A surface that mixes charged side chains with exposed hydrocarbon poses a chemical problem: a binder has to cover the nonpolar atoms without stranding a charge away from water or a partner. This site on the large ribosomal subunit protein uL24 of Thermococcus kodakarensis is such a surface, largely helical and rich in glutamate.

Target sequence: MKLDMKQPRKQRKFLYNAPLHLRGKIMSAPLSKELREKYGVRNLPIRVGDKVKVMRGDFKGVEGKVVEVDLRRYRIHVEGVTHKKTDGTEVFYPLHPSNVMIVELNLEDEKREKIIERRAA

Starting antibody Fv: VH: QVQLVQSGAEVKKPGASVKVSCKASGYTFTSYNIHWVRQAPGQGLEWMGYIRPSDGYTKYNEKFKGKATMTSDTSASTAYMELSSLRSDDTAVYYCARYIILLQTYDYWGQGTTVTVSS VL: DIVMTQSPSTLSASVGDRVTITCKASQSISKFLAWYQQKPGKAPKLLISDASNLQSGVPSRFSGSGSGTEFTLTISSLQPDDFATYFCQQTLRRAATFGQGTKLEIK

A model of the two together, with the target as the first chain:
């Protein structure tokens, strides 16, 4: 399913109302060049345990494992991608999947084998 | 426990054909691709191709197109490879192996089937 | 068309020795390399995936390292059971290619 980038109000309403199965698909990130060559796919749904590289913003270049995928807010939390609150508490800086690249897959996720096999030619 | 049990050794004359079987047990047969790998005497391993038992899809190493035909019988949990128009340089041990997509490796192998082609 | 080249072709060693086998790829394969052990008359056995990940049930004296184009398999203290032929395999592409093998012989 593709979002209509030309109509931002309709896009926001769609994301707010999207059911969980579509939110998982929307929460995809591009694969690294090496992973694209290996698996023959360009994007996969992000999973906890994947290693990602931040591609834009203040944390550009940081690599870390995904520790949480928040389908409600369309955000992920990544090891080492944090900021301090005014009381000194360190909290995750939430990232949008469009701003990261998957560089290593969580190999313990058996559901991914089916996705990759279905897409491989 | 996962097992792949292959058919026994074959001695054939040039021009004949042979069909090697690979019976799987201990897992859901249609969930994994079966690859075929050969090893000529004193030589290394050479990938021949694979079959996807869930739908019968096959992909061959270009070198073996027209030589090898890979099939499966899901009701018998068995993969087959037929070699046609045998020549002496087809003499080898032929292995079936279970393929792991995420790793792109072979975690379980059959015991191998020796095919000897001699006049 | 990724060519895998192993060295040495034959390695003689004694029980207790530390041995290292090298595998080179004709192009970068990242960490996507597997190691297999094959004893005479037997099928290959997977030892290591993704260059360094030891398979379940494989003794800890086996280790792997490397990335890009150059990889090593190391046996830290050779045991009698380890005399075999070892193969590397690139695991970047589904069409597998294997090294020519390294025969590890008793000295």
């Amino acid at each position: 399913m593709k979002l209509d980038m030309k109509q931002p109000r309709k896009q926001r309403k769609f994301l707010y109302n999207a059911p969980l199965h579509l939110r998982g698909k929307i929460m995809s990130a591009p694969l690294s060049k090496e992973l694209r060559e290996k698996y023959g796919v360009r994007n996969l749904p992000i999973r906890v345990g994947d290693k990602v590289k931040v591609m834009r913003g203040d944390f550009k270049g940081v690599e870390g494992k995904v520790v949480e995928v928040d389908l409600r807010r369309y955000r992920i939390h990544v090891e080492g991608v944090t900021h301090k609150k005014t009381d000194g508490t360190e909290v995750f800086y939430p990232l949008h999947p469009s701003n990261v690249m998957i560089v290593e897959l969580n190999l313990e996720d058996e559901k991914r084998e089916k996705i990759i096999e279905r897409r491989a030619a | 426990q996962v097992q792949l049990v292959q058919s026994g050794a074959e001695v054939k004359k040039p021009g004949a054909s042979v069909k090697v079987s690979c019976k799987a047990s201990g897992y859901t047969f249609t969930s994994y691709n079966i690859h075929w790998v050969r090893q000529a005497p004193g030589q290394g391993l050479e990938w021949m191709g694979y079959i996807r038992p869930s739908d019968g899809y096959t992909k061959y190493n270009e070198k073996f197109k027209g030589k090898a035909t890979m099939t499966s019988d899901t009701s018998a949990s068995t993969a087959y490879m037929e070699l046609s128009s045998l020549r002496s340089d087809d003499t080898a041990v032929y292995y079936c192996a279970r393929y792991i997509i995420l790793l792109q490796t072979y975690d379980y192998w059959g015991q191998g089937t020796t095919v000897t082609v001699s006049s | 068309d990724i060519v895998m080249t192993q060295s040495p072709s034959t390695l003689s060693a004694s029980v207790g020795d530390r041995v290292t086998i090298t595998c080179k790829a004709s192009q970068s394969i990242s960490k996507f390399l597997a190691w297999y052990q094959q004893k005479p008359g037997k099928a290959p056995k997977l030892l290591i995936s993704d260059a360094s990940n030891l398979q379940s049930g494989v003794p800890s004296r086996f280790s792997g390292s490397g990335s890009g184009t150059e990889f090593t398999l190391t046996i830290s203290s050779l045991q009698p059971d380890d005399f075999a032929t070892y193969f590397c395999q690139q695991t970047l592409r589904r069409a597998a290619t294997f090294g020519q093998g390294t025969k590890l012989e008793i000295k």

Binder residues carry the prefix VH or VL and are numbered sequentially along each chain; residues without a prefix belong to the target. Each trial mutates the parent, the best design so far. All structures and outcomes come from computational prediction, and none is measured in an assay.

## Trial 1: VL Ser30→Thr

VL Ser30→Thr decreases predicted affinity sharply. The CDR-L1 serine rests against Glu34, whereas the variant cannot be placed reliably on the target. Branching next to the backbone may fit poorly here, but no modelled contact confirms this.

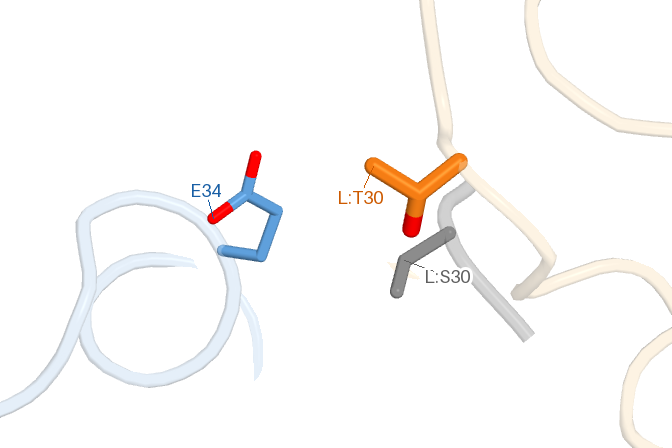
VL Ser30→Thr near Glu34, with the old side chain in gray, the new one in orange and target residues in blue. Each close-up shows one of several predicted models, with close polar atoms joined by dashes; some don't hold up in repeat predictions, and the text doesn't count them.

## Trial 2: VH Arg52→Asn

With VH Arg52→Asn in CDR-H2, predicted affinity decreases. Arginine lies against Glu117, and asparagine hydrogen-bonds to it instead. CDR-H1 gains bonds to Glu110 and Lys114, but the VL Arg93 salt bridge to Glu37 and the packing of VH Leu102 against Tyr39 disappear. A long, positive side chain seems to suit this acidic spot better.

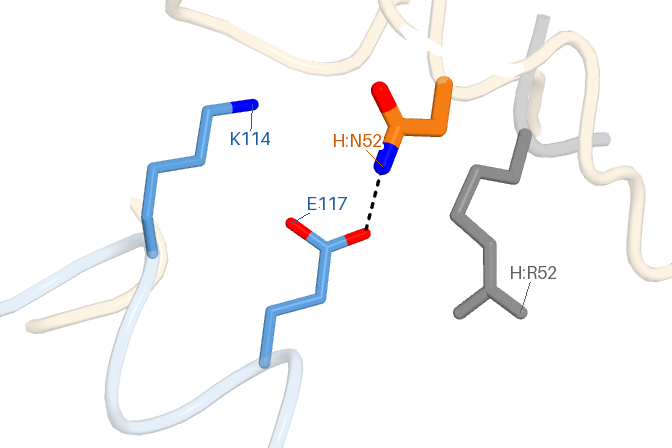
VH Arg52→Asn with Lys114 and Glu117.

## Trial 3: VH Ile100→Asp

VH Ile100→Asp brings a large decrease in predicted affinity. The CDR-H3 isoleucine only grazes Glu113, yet the variant has no dependable binding geometry. Repulsion between the new carboxylate and that glutamate is a plausible cause.

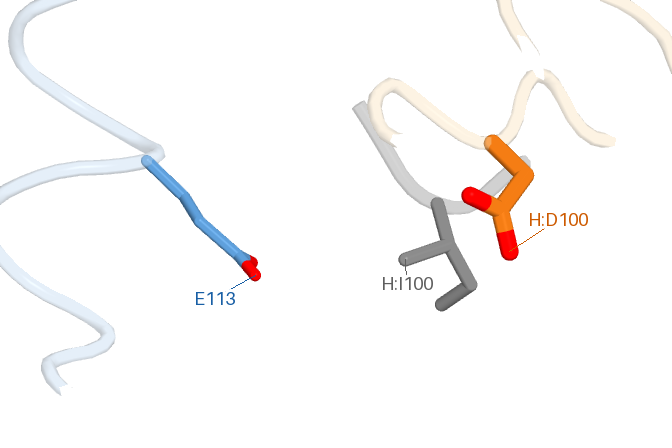
VH Ile100→Asp with Glu113.

## Trial 4: VH Ile101→Arg

VH Ile101→Arg probably decreases predicted affinity. Isoleucine covers Ile116 and Glu117; arginine leaves Ile116 and concentrates on Glu117, adding a salt bridge and a hydrogen bond to its backbone. The binder shifts, and although new bonds form to Glu34 and Lys38, VH Leu102 loses its bond to Tyr39 and its contact with Leu107. The charge pair may not repay this rearrangement.

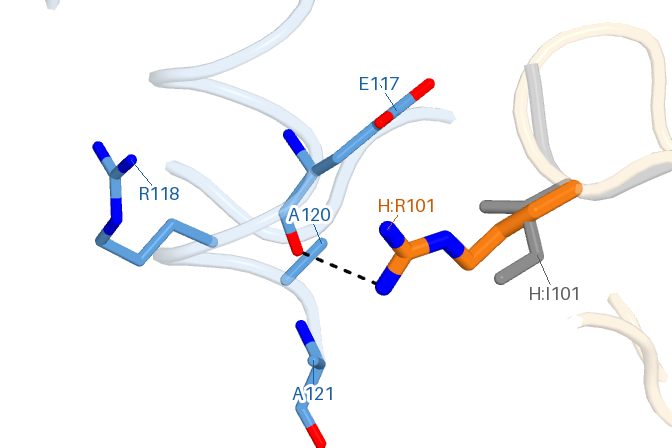
VH Ile101→Arg with Glu117, Arg118, Ala120 and Ala121, the parent overlaid on the new pose.

## Trial 5: VH Ile101→Leu

VH Ile101→Leu leaves predicted affinity about the same. Leucine retains the contacts with Ile116 and Glu117 and also reaches Glu113. Either aliphatic shape appears adequate, and the parent keeps isoleucine.

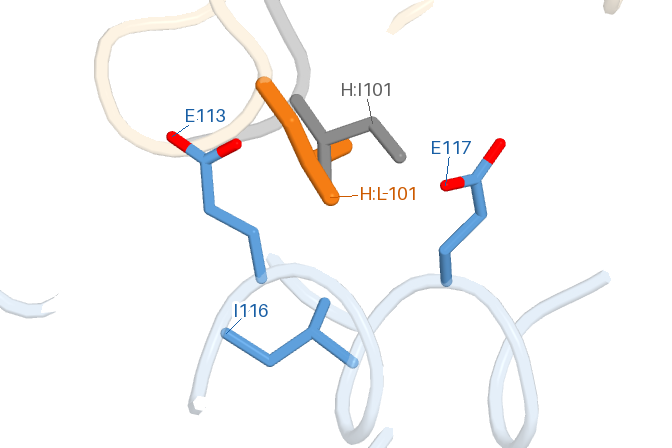
VH Ile101→Leu with Glu113, Ile116 and Glu117.

## Trial 6: VL Ala95→Leu

After VL Ala95→Leu, predicted affinity is essentially unchanged. Neither side chain at this CDR-L3 position engages the target consistently, so the extra hydrocarbon presumably has nothing to cover. The mutation is not retained.

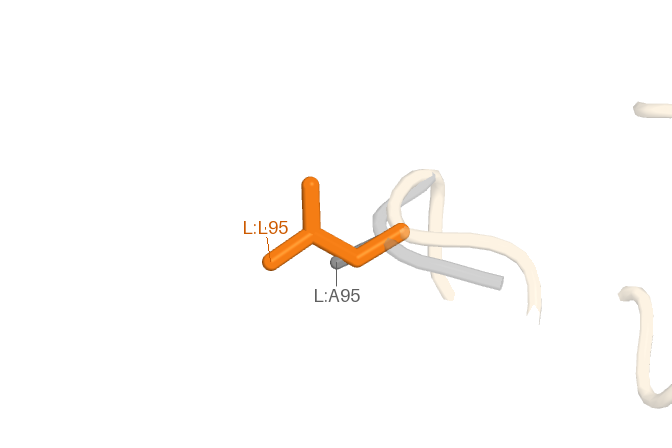
VL Ala95→Leu, with no target residue near enough to show.

## Trial 7: VH Tyr57→Val

VH Tyr57→Val has little effect on predicted affinity. The CDR-H2 tyrosine brushes Ala121, while valine makes no lasting contact, suggesting that the ring contributes little. The parent stays as it is.

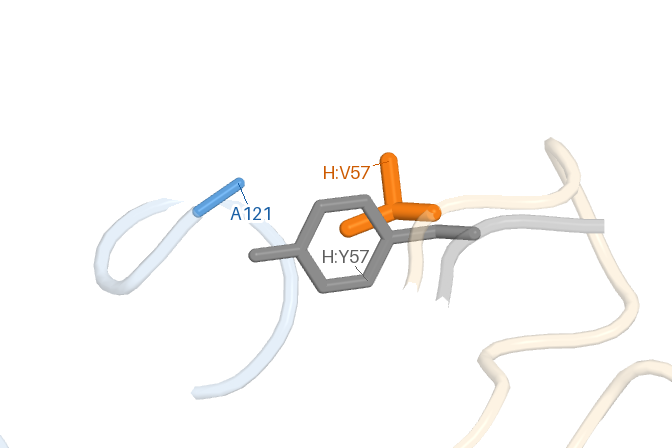
VH Tyr57→Val with Ala121.

## Trial 8: VL Leu92→Asn

With VL Leu92→Asn, predicted affinity decreases greatly. Leucine sits against Glu37 and Lys38, and no well-defined complex emerges with asparagine. Both target residues have hydrocarbon stems beneath their charged tips, which a short polar amide likely covers poorly.

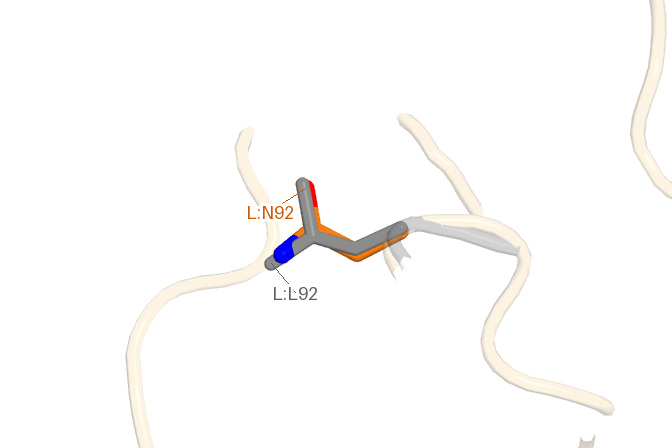
VL Leu92→Asn, the parent overlaid on the new pose, with no target residue near enough to show.

## Trial 9: VH Gln104→Arg

VH Gln104→Arg causes a steep decrease in predicted affinity. Glutamine lies along Lys38 and hydrogen-bonds to its backbone; with arginine, the placement of the binder becomes uncertain. A positive charge beside the lysine may be unfavorable.

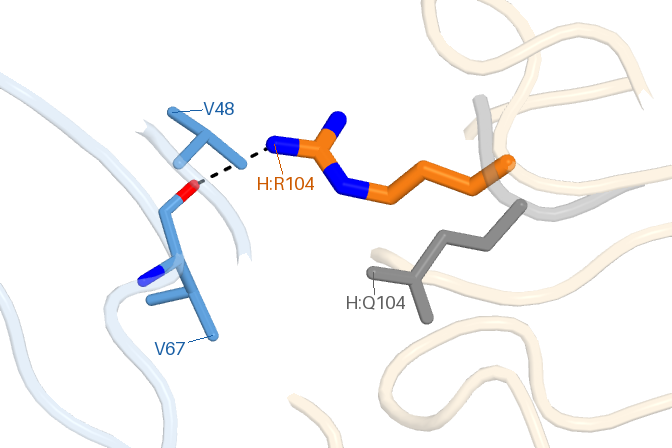
VH Gln104→Arg with Val48 and Val67, the parent overlaid on the new pose.

## Trial 10: VL Ser30→Tyr

VL Ser30→Tyr increases predicted affinity, and the variant becomes the parent. Tyrosine preserves the Glu34 contact and extends to Glu37, both packing against it and donating a hydrogen bond. The CDR-H3 backbone also gains bonds to Glu113 and Lys38. Unlike threonine, tyrosine is unbranched at its β-carbon and long enough to span these glutamates, which may explain their opposite effects.

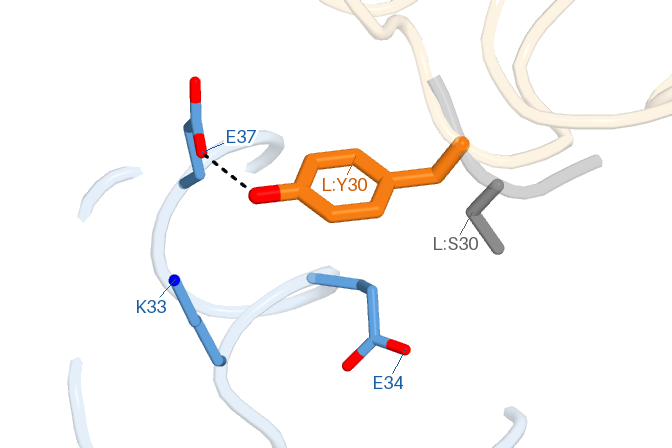
VL Ser30→Tyr with Lys33, Glu34 and Glu37.

## Trial 11: VH Gln104→Lys

VH Gln104→Lys decreases predicted affinity relative to the new parent. Lysine reproduces glutamine's contacts with Lys38, and VL Asp50 gains a salt bridge to that residue. However, VH Arg52 no longer packs against Glu117, and VH Ile101 loses its Glu113 bond and Ile116 contact. As with arginine, positive charge seems poorly accommodated.

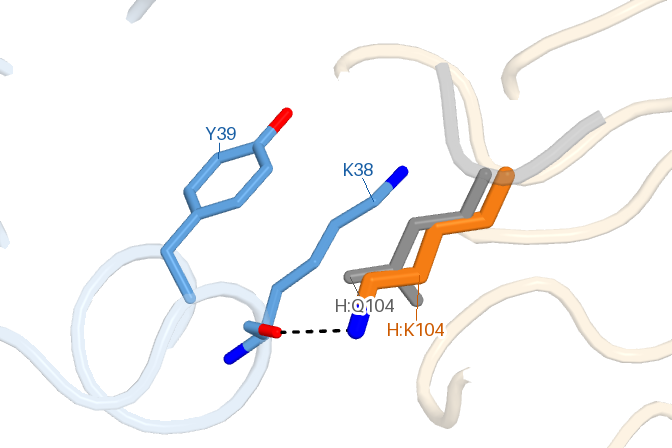
VH Gln104→Lys with Lys38 and Tyr39.

## Trial 12: VH Gln104→Phe

VH Gln104→Phe gives a slight increase in predicted affinity and is carried forward. The ring gives up the hydrogen bond to Lys38 but lies against both Lys38 and Tyr39. VL Arg94 gains a bond to the Ile116 backbone, while the CDR-H3 backbone bonds to Glu113 are lost. Broader, uncharged packing appears to narrowly outweigh these losses.

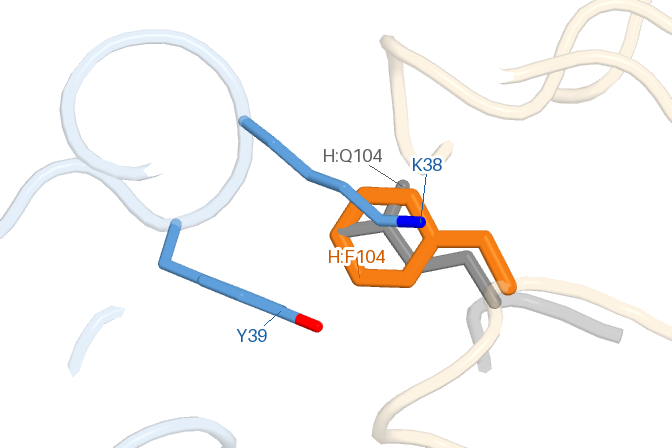
VH Gln104→Phe with Lys38 and Tyr39.

## Trial 13: VH Asn33→Tyr

With VH Asn33→Tyr in CDR-H1, predicted affinity holds roughly steady. Both side chains hydrogen-bond to Glu117. Tyrosine also packs there, but VH Arg52 loses its packing and salt bridge with the same glutamate, so the changes may cancel. Asparagine remains.

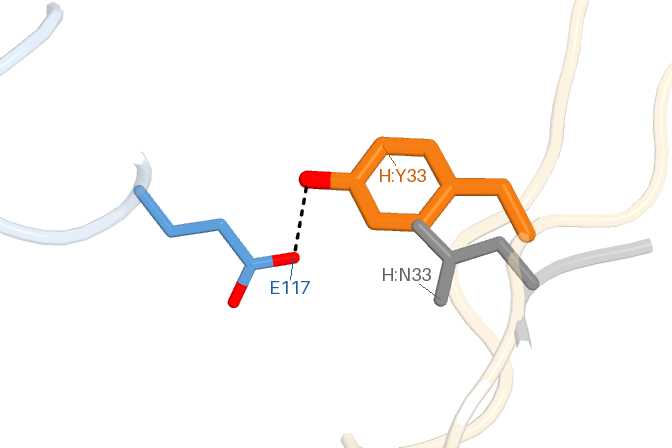
VH Asn33→Tyr with Glu117.

## Trial 14: VH Ile100→Phe

VH Ile100→Phe increases predicted affinity slightly and joins the parent. Isoleucine has no persistent target contact in this background, whereas phenylalanine reaches Leu107 and Glu113. The ring plausibly fills unused space without the charge that aspartate brings.

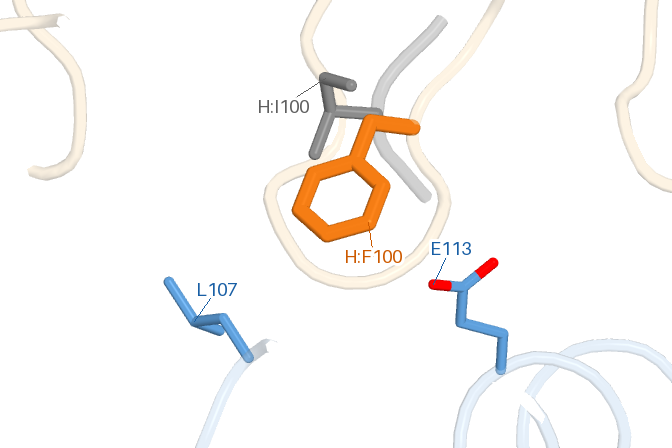
VH Ile100→Phe with Leu107 and Glu113.

## Trial 15: VH Ser31→Val

VH Ser31→Val makes no clear difference to predicted affinity and is set aside. Serine skims Glu110 and valine has no regular partner, consistent with a position on the rim of the interface.

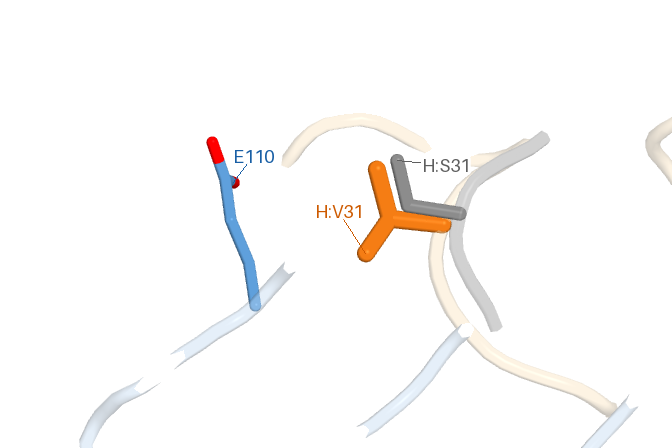
VH Ser31→Val with Glu110.

## Trial 16: VH Phe104→Arg

After VH Phe104→Arg, predicted affinity decreases, so phenylalanine stays. Arginine restores the hydrogen bond to the Lys38 backbone but forfeits packing against Tyr39. VH Asn33 loses its bond to Glu117, and VL Arg94 switches its hydrogen bonding from the backbone of Ile116 to those of Glu117 and Ala120. This again suggests that a cation suits the position poorly.

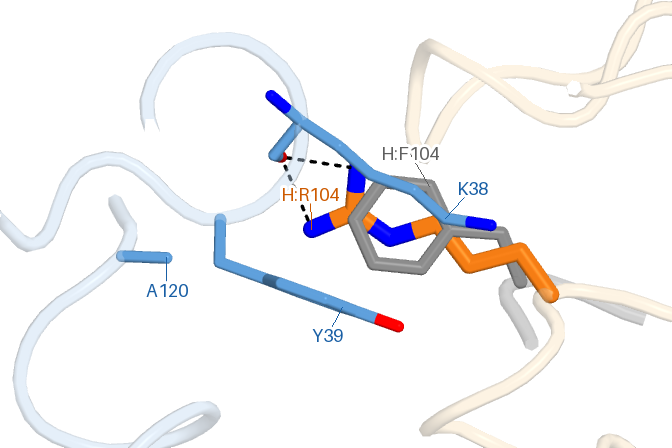
VH Phe104→Arg with Lys38, Tyr39 and Ala120.

## The final design and the site's preferences

The best design combines VL Ser30→Tyr/VH Gln104→Phe/VH Ile100→Phe. Its predicted affinity is far higher than that of the starting Fv, and its interface is modelled with confidence.

Final sequence: VH: QVQLVQSGAEVKKPGASVKVSCKASGYTFTSYNIHWVRQAPGQGLEWMGYIRPSDGYTKYNEKFKGKATMTSDTSASTAYMELSSLRSDDTAVYYCARYFILLFTYDYWGQGTTVTVSS VL: DIVMTQSPSTLSASVGDRVTITCKASQSIYKFLAWYQQKPGKAPKLLISDASNLQSGVPSRFSGSGSGTEFTLTISSLQPDDFATYFCQQTLRRAATFGQGTKLEIK

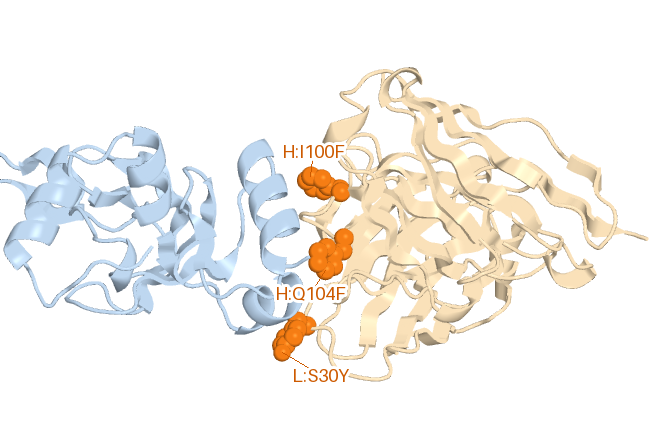
The final complex, with the target in pale blue, the binder in pale orange and side chains that differ from the start as orange spheres.

The predictions favor aromatic and aliphatic side chains across much of this charged site. Along the helix from Glu34 to Tyr39, they favor tyrosine at VL 30, leucine at VL 92 and, by a small margin, phenylalanine at VH 104. VL Phe32 adds packing, and the backbones of VL Thr91, VH Leu102 and VH Leu103 hydrogen-bond to Lys38 or Tyr39, although these positions are not varied. Around Leu107, Glu113 and Ile116, the preferred surface is a nonpolar CDR-H3, with phenylalanine at VH 100 and isoleucine or leucine at VH 101, beside VH Leu102.

Polar groups have specific modelled partners: VH Asn33, VH Arg52 and VL Arg94 meet Glu117, and VL Lys31 pairs with Glu104. VH 31, VH 57 and VL 95 are indifferent to the mutations tried. The predictions disfavor positive charge at VH 104 and probably VH 101, aspartate at VH 100, threonine at VL 30, and asparagine in place of VH Arg52 or VL Leu92.